Engineer: The site is an exposed strand edge beside a loop that mixes greasy side chains with charged ones. How does a binder satisfy backbone hydrogen bonds, hydrophobic surface and charge in so small an area? The target is a KTSC domain-containing protein from Actinomycetes, and the binder is a 92-residue minibinder.

Target sequence: MDFQDLAVDRERRFSLGRETTTEQFYLSIPVALRLVDAEEYYRLTPEEFSRFREDPEAAGRLADRCRQRLEDPRLLVAPGPERGVG

Starting binder: SVDELIAAARAYLEANRPLLFGEKFKRGGRTVYFTERSKDALLEEIRKAVESEEGALDEVFRFLESKVSEELRGFFKEFKRFVERLSRELFQ

Backbone model:
């Protein structure tokens, strides 16, 4: 998998991008592990991606749901045993 | 003092920001990277380790080296040596 960020919102702490081998759009968030951060990638439809690029508040609300682990069915990569805090 | 050791370790890391905060990298199918939070966490673990029993510092760096890219692993091996030298000078 090759994740390429297309937009980064540092204040709301999410990124929007595309995984280039499957052409899957995503929203991603940083997750704090012990001594490193990991990125969690959540699938988006093309329509959602397009909307979120123009509406960072809506993207931020989804990012907040992701941090609360309410959007796990969207995960593109399974979290490790040390999942950490978003 | 331990505070002086941590200040020197922090300065060492700050001097290498482009390397530390460069490109993200994958490990086991995840994207893993070093951040300002990681830096603060590392310095706190170093503080605890130098005030703890022998081997604590080794464990911290062994864990960190297992998570980062080969390039960063080389950097953290050198950084570990720097911290060990400071610790020996502080407690001799």
């Amino acid at each position: 998998m090759d994740f390429q960020d297309l937009a980064v919102d540092r204040e709301r702490r999410f990124s929007l991008g595309r995984e280039t081998t499957t052409e899957q759009f995503y929203l991603s968030i940083p997750v704090a592990l012990r001594l490193v951060d990991a990125e969690e990638y959540y699938r988006l439809t093309p329509e959602e991606f397009s909307r979120f690029r123009e509406d960072p508040e809506a993207a931020g609300r989804l990012a907040d749901r992701c941090r609360q682990r309410l959007e796990d069915p969207r995960l593109l990569v399974a979290p490790g045993p040390e999942r950490g805090v978003g | 003092s331990v505070d002086e050791l941590i200040a020197a370790a922090r300065a060492y890391l700050e001097a290498n920001r482009p390397l530390l905060f460069g490109e993200k990298f994958k490990r086991g199918g995840r994207t893993v990277y070093f951040t300002e939070r990681s830096k603060d966490a590392l310095l706190e673990e170093i503080r605890k380790a130098v005030e703890s029993e022998e081997g604590a510092l080794d464990e911290v760096f062994r864990f960190l080296e297992s998570k980062v890219s080969e390039e960063l692993r080389g950097f953290f091996k050198e950084f570990k040596r720097f911290v060990e030298r400071l610790s020996r000078e502080l407690f001799q």

Analyst: All structures and binding effects here are computed, with no experimental measurement behind them. At the start, T31 and Y33 in the binder's second strand pair backbone to backbone with target E39 and D37. The binder's second and third helices surround the target loop carrying R34, L35 and V36.

Engineer: Would F63→R, in the third helix, be preferred over the starting design?

Analyst: No, the starting design is predicted to bind better. Binder F63 rests against target R34 and L35. Arginine gives up L35 and brings a positive charge next to R34, which probably repels it. Binder K67 gains a salt bridge to target E82, but binder E59 loses its own to R34.

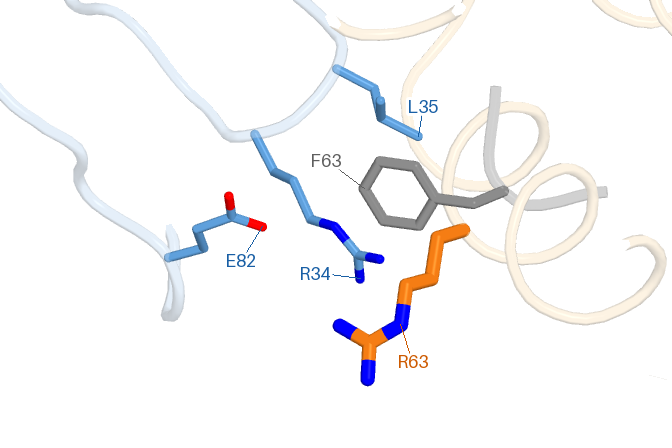
F63→R near target R34, L35 and E82, with the old side chain gray, the new one orange and target residues blue. These views use one predicted model apiece and draw its polar contacts as dashes; the description keeps to bonds found in a majority of the models.

Engineer: I only have budget for variants that improve binding. Does E45→D, in the second helix, qualify?

Analyst: It doesn't; predicted binding goes down. Binder E45 forms a salt bridge with target R34 and lies against both R34 and L35. Aspartate, one carbon shorter, keeps the bridge but loses the packing, and the bridge from binder E59 goes too. Charge alone seems insufficient here.

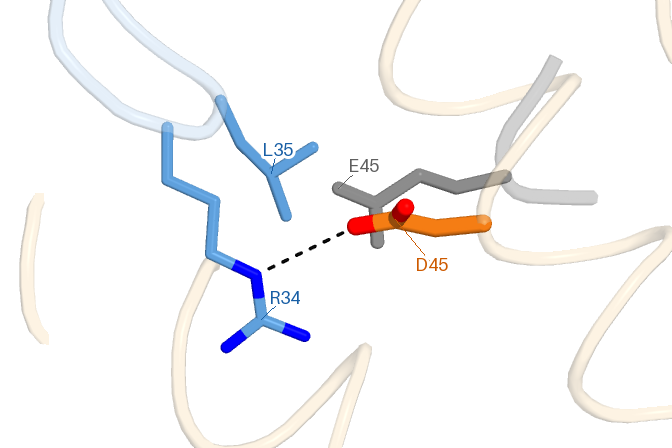
E45→D beside target R34 and L35.

Engineer: Is T35→S, in the loop after the second strand, harmful or helpful to the complex?

Analyst: Helpful, by the prediction, and it becomes the running best. Serine keeps threonine's hydrogen bond to target D37 while shedding a methyl group and the packing against that residue. Binder S38 switches its hydrogen bond from the target L35 backbone to D37. The smaller residue may let both hydroxyls settle around the carboxylate.

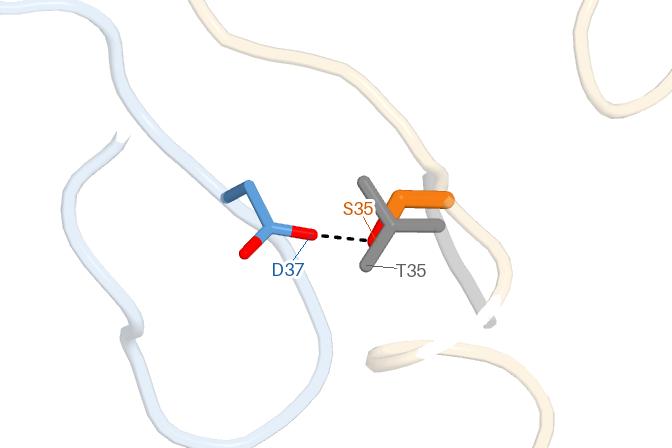
T35→S with target D37.

Engineer: What would you expect from S38→Y, in the second helix?

Analyst: Expect much weaker binding. Tyrosine keeps the hydrogen bond to target D37, adds one to the V36 backbone and touches everything from R34 to D37. However, binder R37 loses its hold on target A32 and L33 and ends up near the like charge of target R13. Binder R30 also loses a hydrogen bond to the target E82 backbone. The ring apparently makes its contacts at its neighbours' expense.

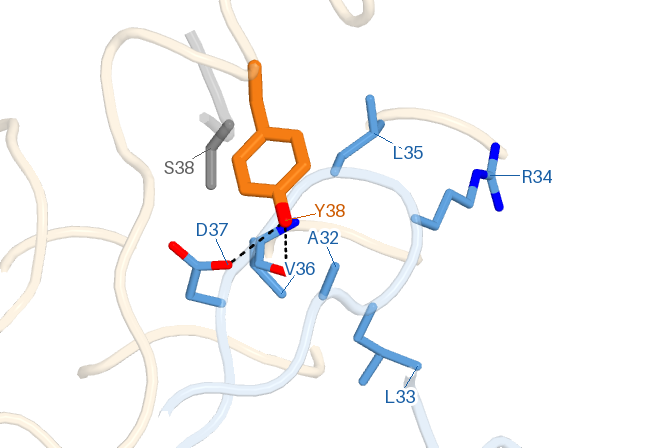
S38→Y along target residues A32 through D37.

Engineer: Is binding diminished with K26→R + V32→L, in the first and second strands?

Analyst: No, it is predicted to be about the same, so the running best stays. Binder position 26 trades a hydrogen bond to the target M1 backbone for a glancing contact with F3. Position 32 shifts from target V36 to A38. The substitutions could each be neutral or could cancel out.

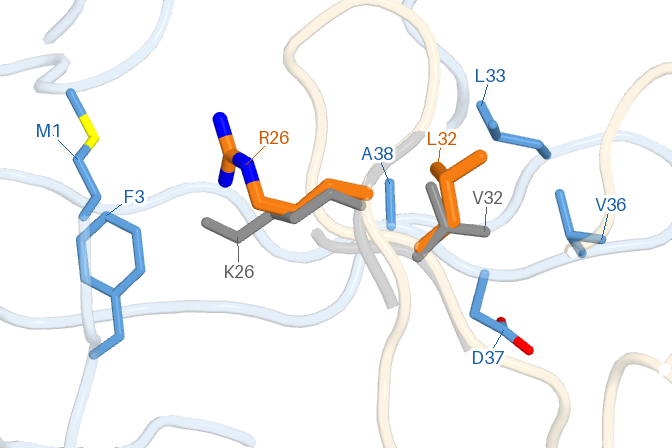
K26→R + V32→L with target M1, F3, L33, V36, D37 and A38.

Engineer: Would L42→V, in the second helix, be preferred over the running best?

Analyst: No, the running best has the stronger predicted binding. Both side chains meet target L35, and binder F34 and S38 even gain contact with target V36, although binder E45 stops lying against R34. The contacts don't clearly explain the result. Valine's shorter reach and poorer fit to a helix may contribute.

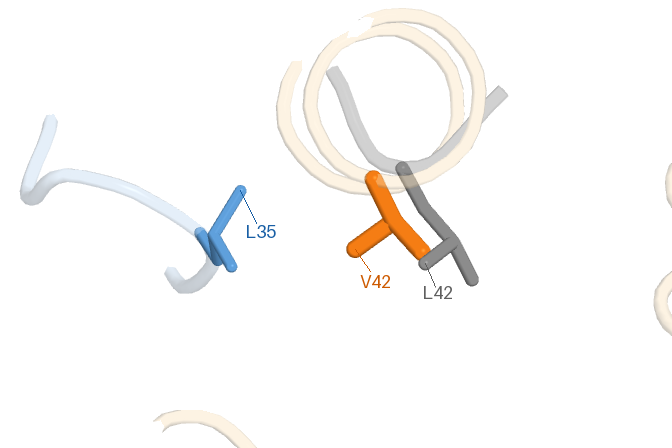
L42→V next to target L35.

Engineer: Does R30→H, in the second strand, earn a place in my budget?

Analyst: It doesn't; computed binding falls. Binder R30 touches target G80 and hydrogen bonds to the backbone of E82 and R83. Histidine makes no lasting contact with the target, so the likely cost is letting go of this stretch near its C terminus.

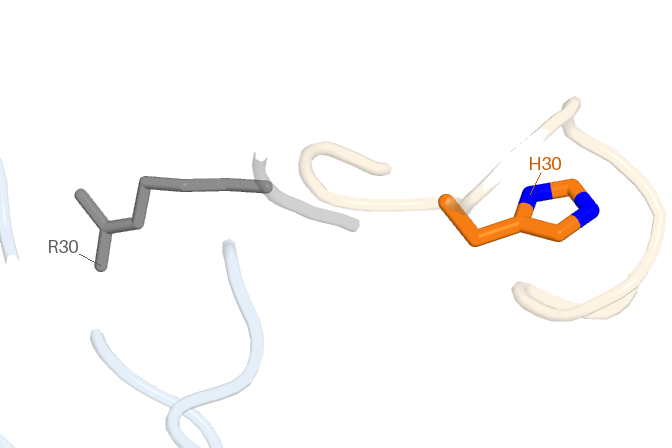
R30→H, with the old binder laid onto the new pose and no target residue near enough to be drawn.

Engineer: Does S38→A harm the complex or help it?

Analyst: Neither; it is modelled as roughly neutral and isn't kept. Alanine gives up the hydrogen bond to target D37 and only grazes L35 and V36. That bond therefore looks dispensable, which also weakens it as an explanation for the gain from T35→S.

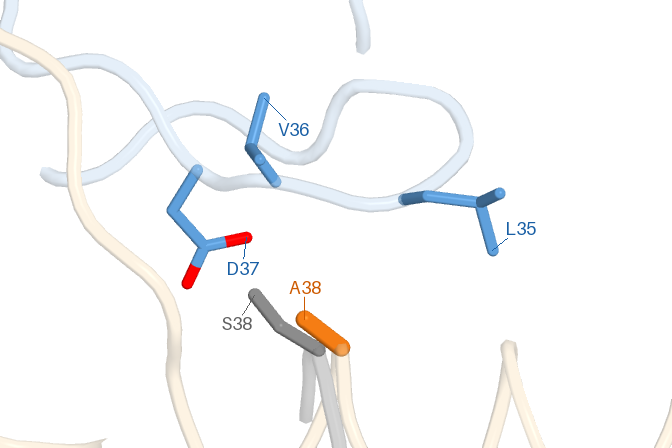
S38→A near target L35, V36 and D37.

Engineer: What should I expect if E45→Y is applied?

Analyst: Weaker binding, most likely. Tyrosine still covers target L35 but cannot form a salt bridge with R34, and the bridge from binder E59 disappears as well. Taken with the aspartate result, this suggests the position needs both glutamate's charge and its length.

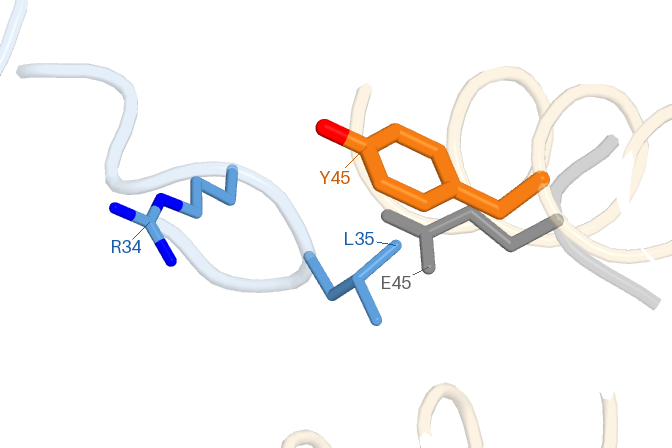
E45→Y beside target R34 and L35.

Engineer: Does F34→Y, in the loop after the second strand, diminish binding?

Analyst: Yes, predicted binding is diminished. Either ring only brushes target L35, so the contacts offer no explanation for the added hydroxyl's cost.

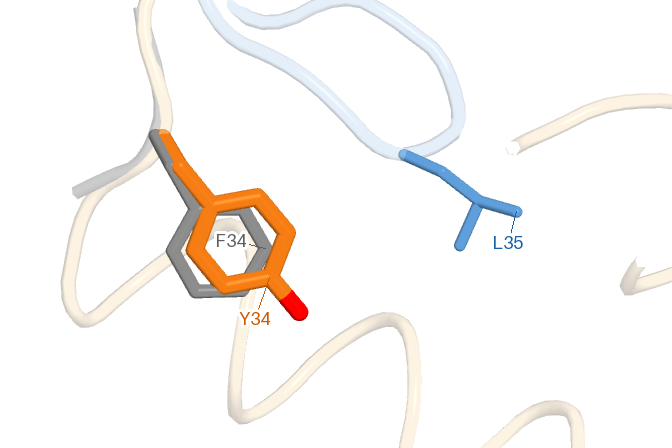
F34→Y near target L35.

Engineer: Would L42→Y + E59→Y, in the second and third helices, be preferred over the running best?

Analyst: No, the running best is predicted to bind far better. Binder position 42 goes from firm contact with target L35 to a marginal one. Position 59 loses its salt bridge to R34 and no longer engages the target. Both loop residues lose a partner at once, so neither substitution can be blamed alone.

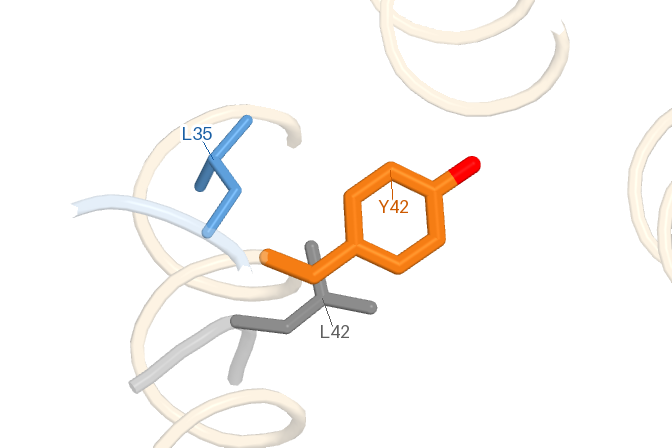
L42→Y from the paired substitution, with target L35.

Engineer: Does F63→L qualify as an improvement?

Analyst: It doesn't; predicted binding is flat, and phenylalanine stays. Leucine covers target R34 and L35 much as the ring does, so aromaticity seems optional for that job. The salt bridge from binder E59 to R34 vanishes without an evident penalty, suggesting that its loss alone doesn't account for the earlier setbacks.

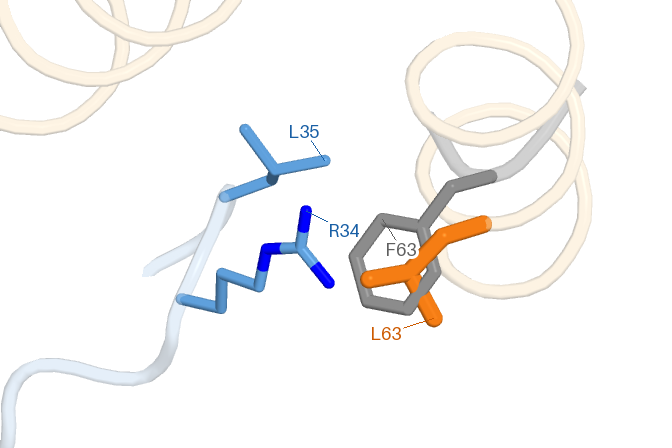
F63→L against target R34 and L35.

Engineer: Is F63→Y harmful or helpful?

Analyst: It is predicted to help, and it joins T35→S in the running best. Tyrosine preserves the contact with target R34 and L35, reaches E82, and hydrogen bonds to both E82 and the R34 backbone. Binder K67 also gains a salt bridge to E82. That bridge appeared with F63→R too, so the likelier advantage is adding a hydroxyl while keeping the hydrophobic cover.

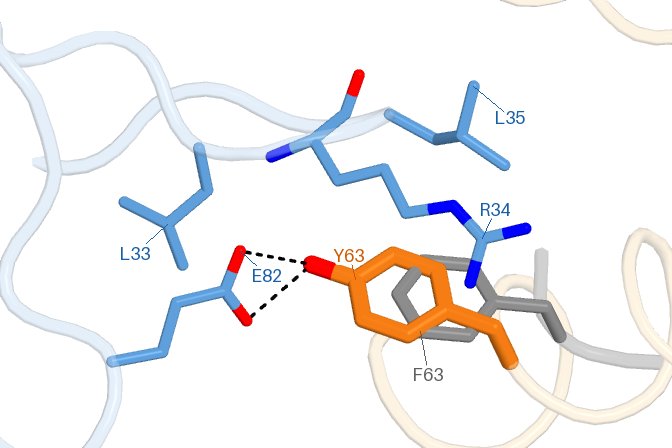
F63→Y among target L33, R34, L35 and E82.

Engineer: What would you expect from R37→Y, in the second helix?

Analyst: Expect binding to weaken. Binder R37 touches target A32, hydrogen bonds to the backbone of L33 and V36, and forms a salt bridge with target D37. Tyrosine still meets A32 and L33 and bonds to the L33 and R34 backbone, but the V36 bond and the salt bridge are gone. A single neutral hydroxyl is probably a poor replacement for arginine's charged group and its several donors.

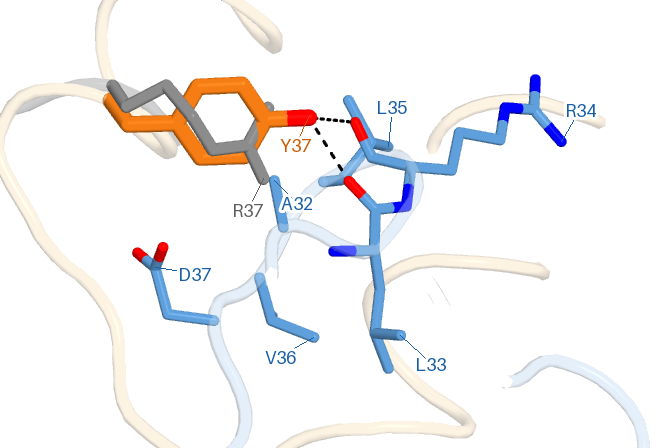
R37→Y alongside target residues A32 through D37.

Engineer: Is binding diminished with E45→Q + L64→K, in the second and third helices?

Analyst: Yes, greatly, according to the prediction. Glutamine loses the salt bridge and scarcely reaches target R34, while lysine abandons the contact that binder L64 makes with target L35. Farther off, binder K24 loses its bridge to target E39. Removing charge and hydrophobic cover from one loop plausibly unsettles the interface, though the two effects can't be separated.

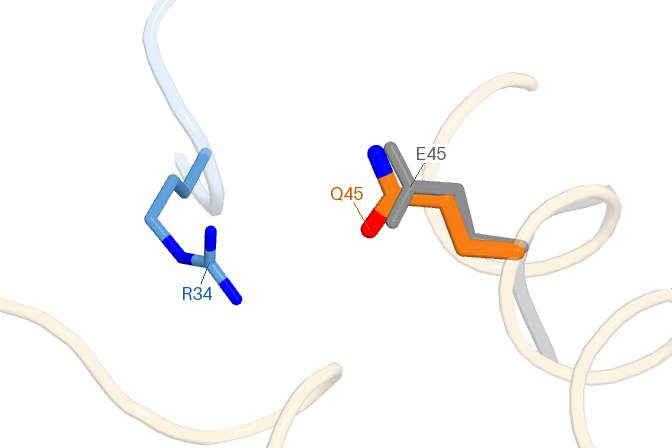
E45→Q from the paired substitution, with target R34 and the old binder laid onto the new pose.

Engineer: With Y63 now in place, would S38→A be preferred over the running best?

Analyst: No; neither is predicted to bind better, and serine stays. Alanine again drops the hydrogen bond to target D37 and only skims L35 and V36. In both backgrounds, smallness seems to matter more here than the hydroxyl.

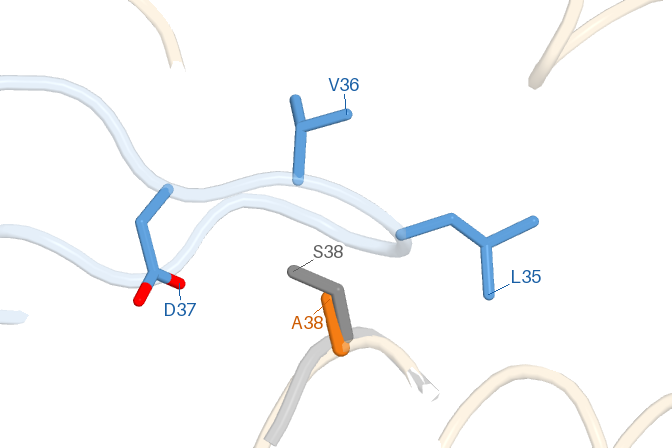
S38→A in the Y63 background, near target L35, V36 and D37.

Engineer: Does R30→E + V32→F, both in the second strand, make the budget?

Analyst: It does; predicted binding goes up, and the pair is carried forward. Binder E30 replaces arginine's bonds to the target E82 and R83 backbone with contact at P79 and a hydrogen bond to the G80 backbone. Binder F32 spans target V36 and A38, where valine reaches only V36. Binder F34 also settles against V36, and binder K24 swaps its salt bridge from target E39 to D5. Broader hydrophobic cover and a new hold on the C-terminal stretch could both contribute, but neither substitution is tested alone.

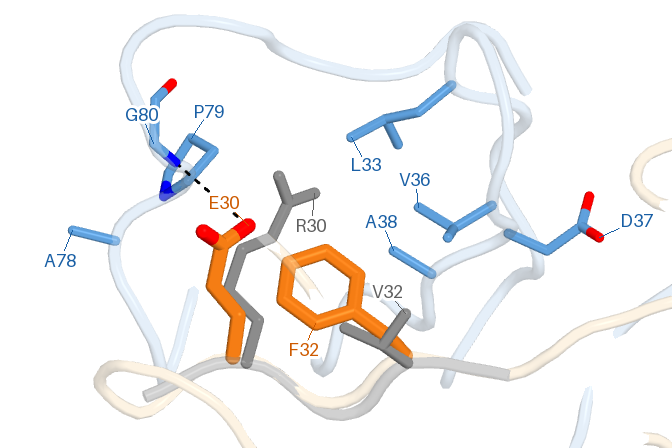
R30→E + V32→F with target L33, V36, D37, A38, A78, P79 and G80.

Engineer: Which design comes out best overall?

Analyst: The one carrying R30→E + V32→F + T35→S + F63→Y. It is predicted to bind far better than the start, and its modelled interface is a confident one.

Final binder: SVDELIAAARAYLEANRPLLFGEKFKRGGETFYFSERSKDALLEEIRKAVESEEGALDEVFRYLESKVSEELRGFFKEFKRFVERLSRELFQ

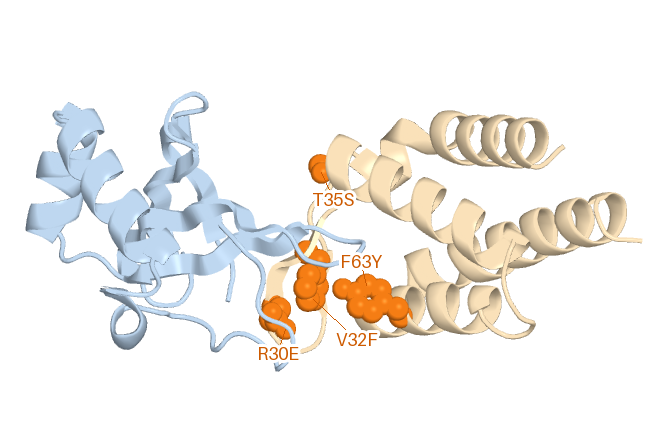
The whole final complex, with the target pale blue, the binder pale orange and side chains that differ from the start as orange spheres.

Engineer: So what does this target want from a binder?

Analyst: The predictions favor a strand paired with target D37 and E39 through the backbone of binder positions 31 and 33, with hydrophobic cover over the adjoining loop. Leucines at binder 42 and 64 meet target L35, and phenylalanines at 32 and 34 meet V36. Tyrosine at 63 covers target R34 and L35 while bonding to E82. Target R34 is best served by glutamate at binder 45, with E59 in support, and target D37 by arginine at binder 37 and serine at 35. Binder 38 should stay small, and 30 should keep hold of the target's C-terminal stretch, as glutamate does in combination with F32.

The predictions disfavor positive charge beside target R34, a shorter or uncharged side chain at binder 45, and thinner cover over target L35. They also disfavor histidine at binder 30 and tyrosine at 34, 37 or 38, where even a ring that adds contacts can cost more than it brings.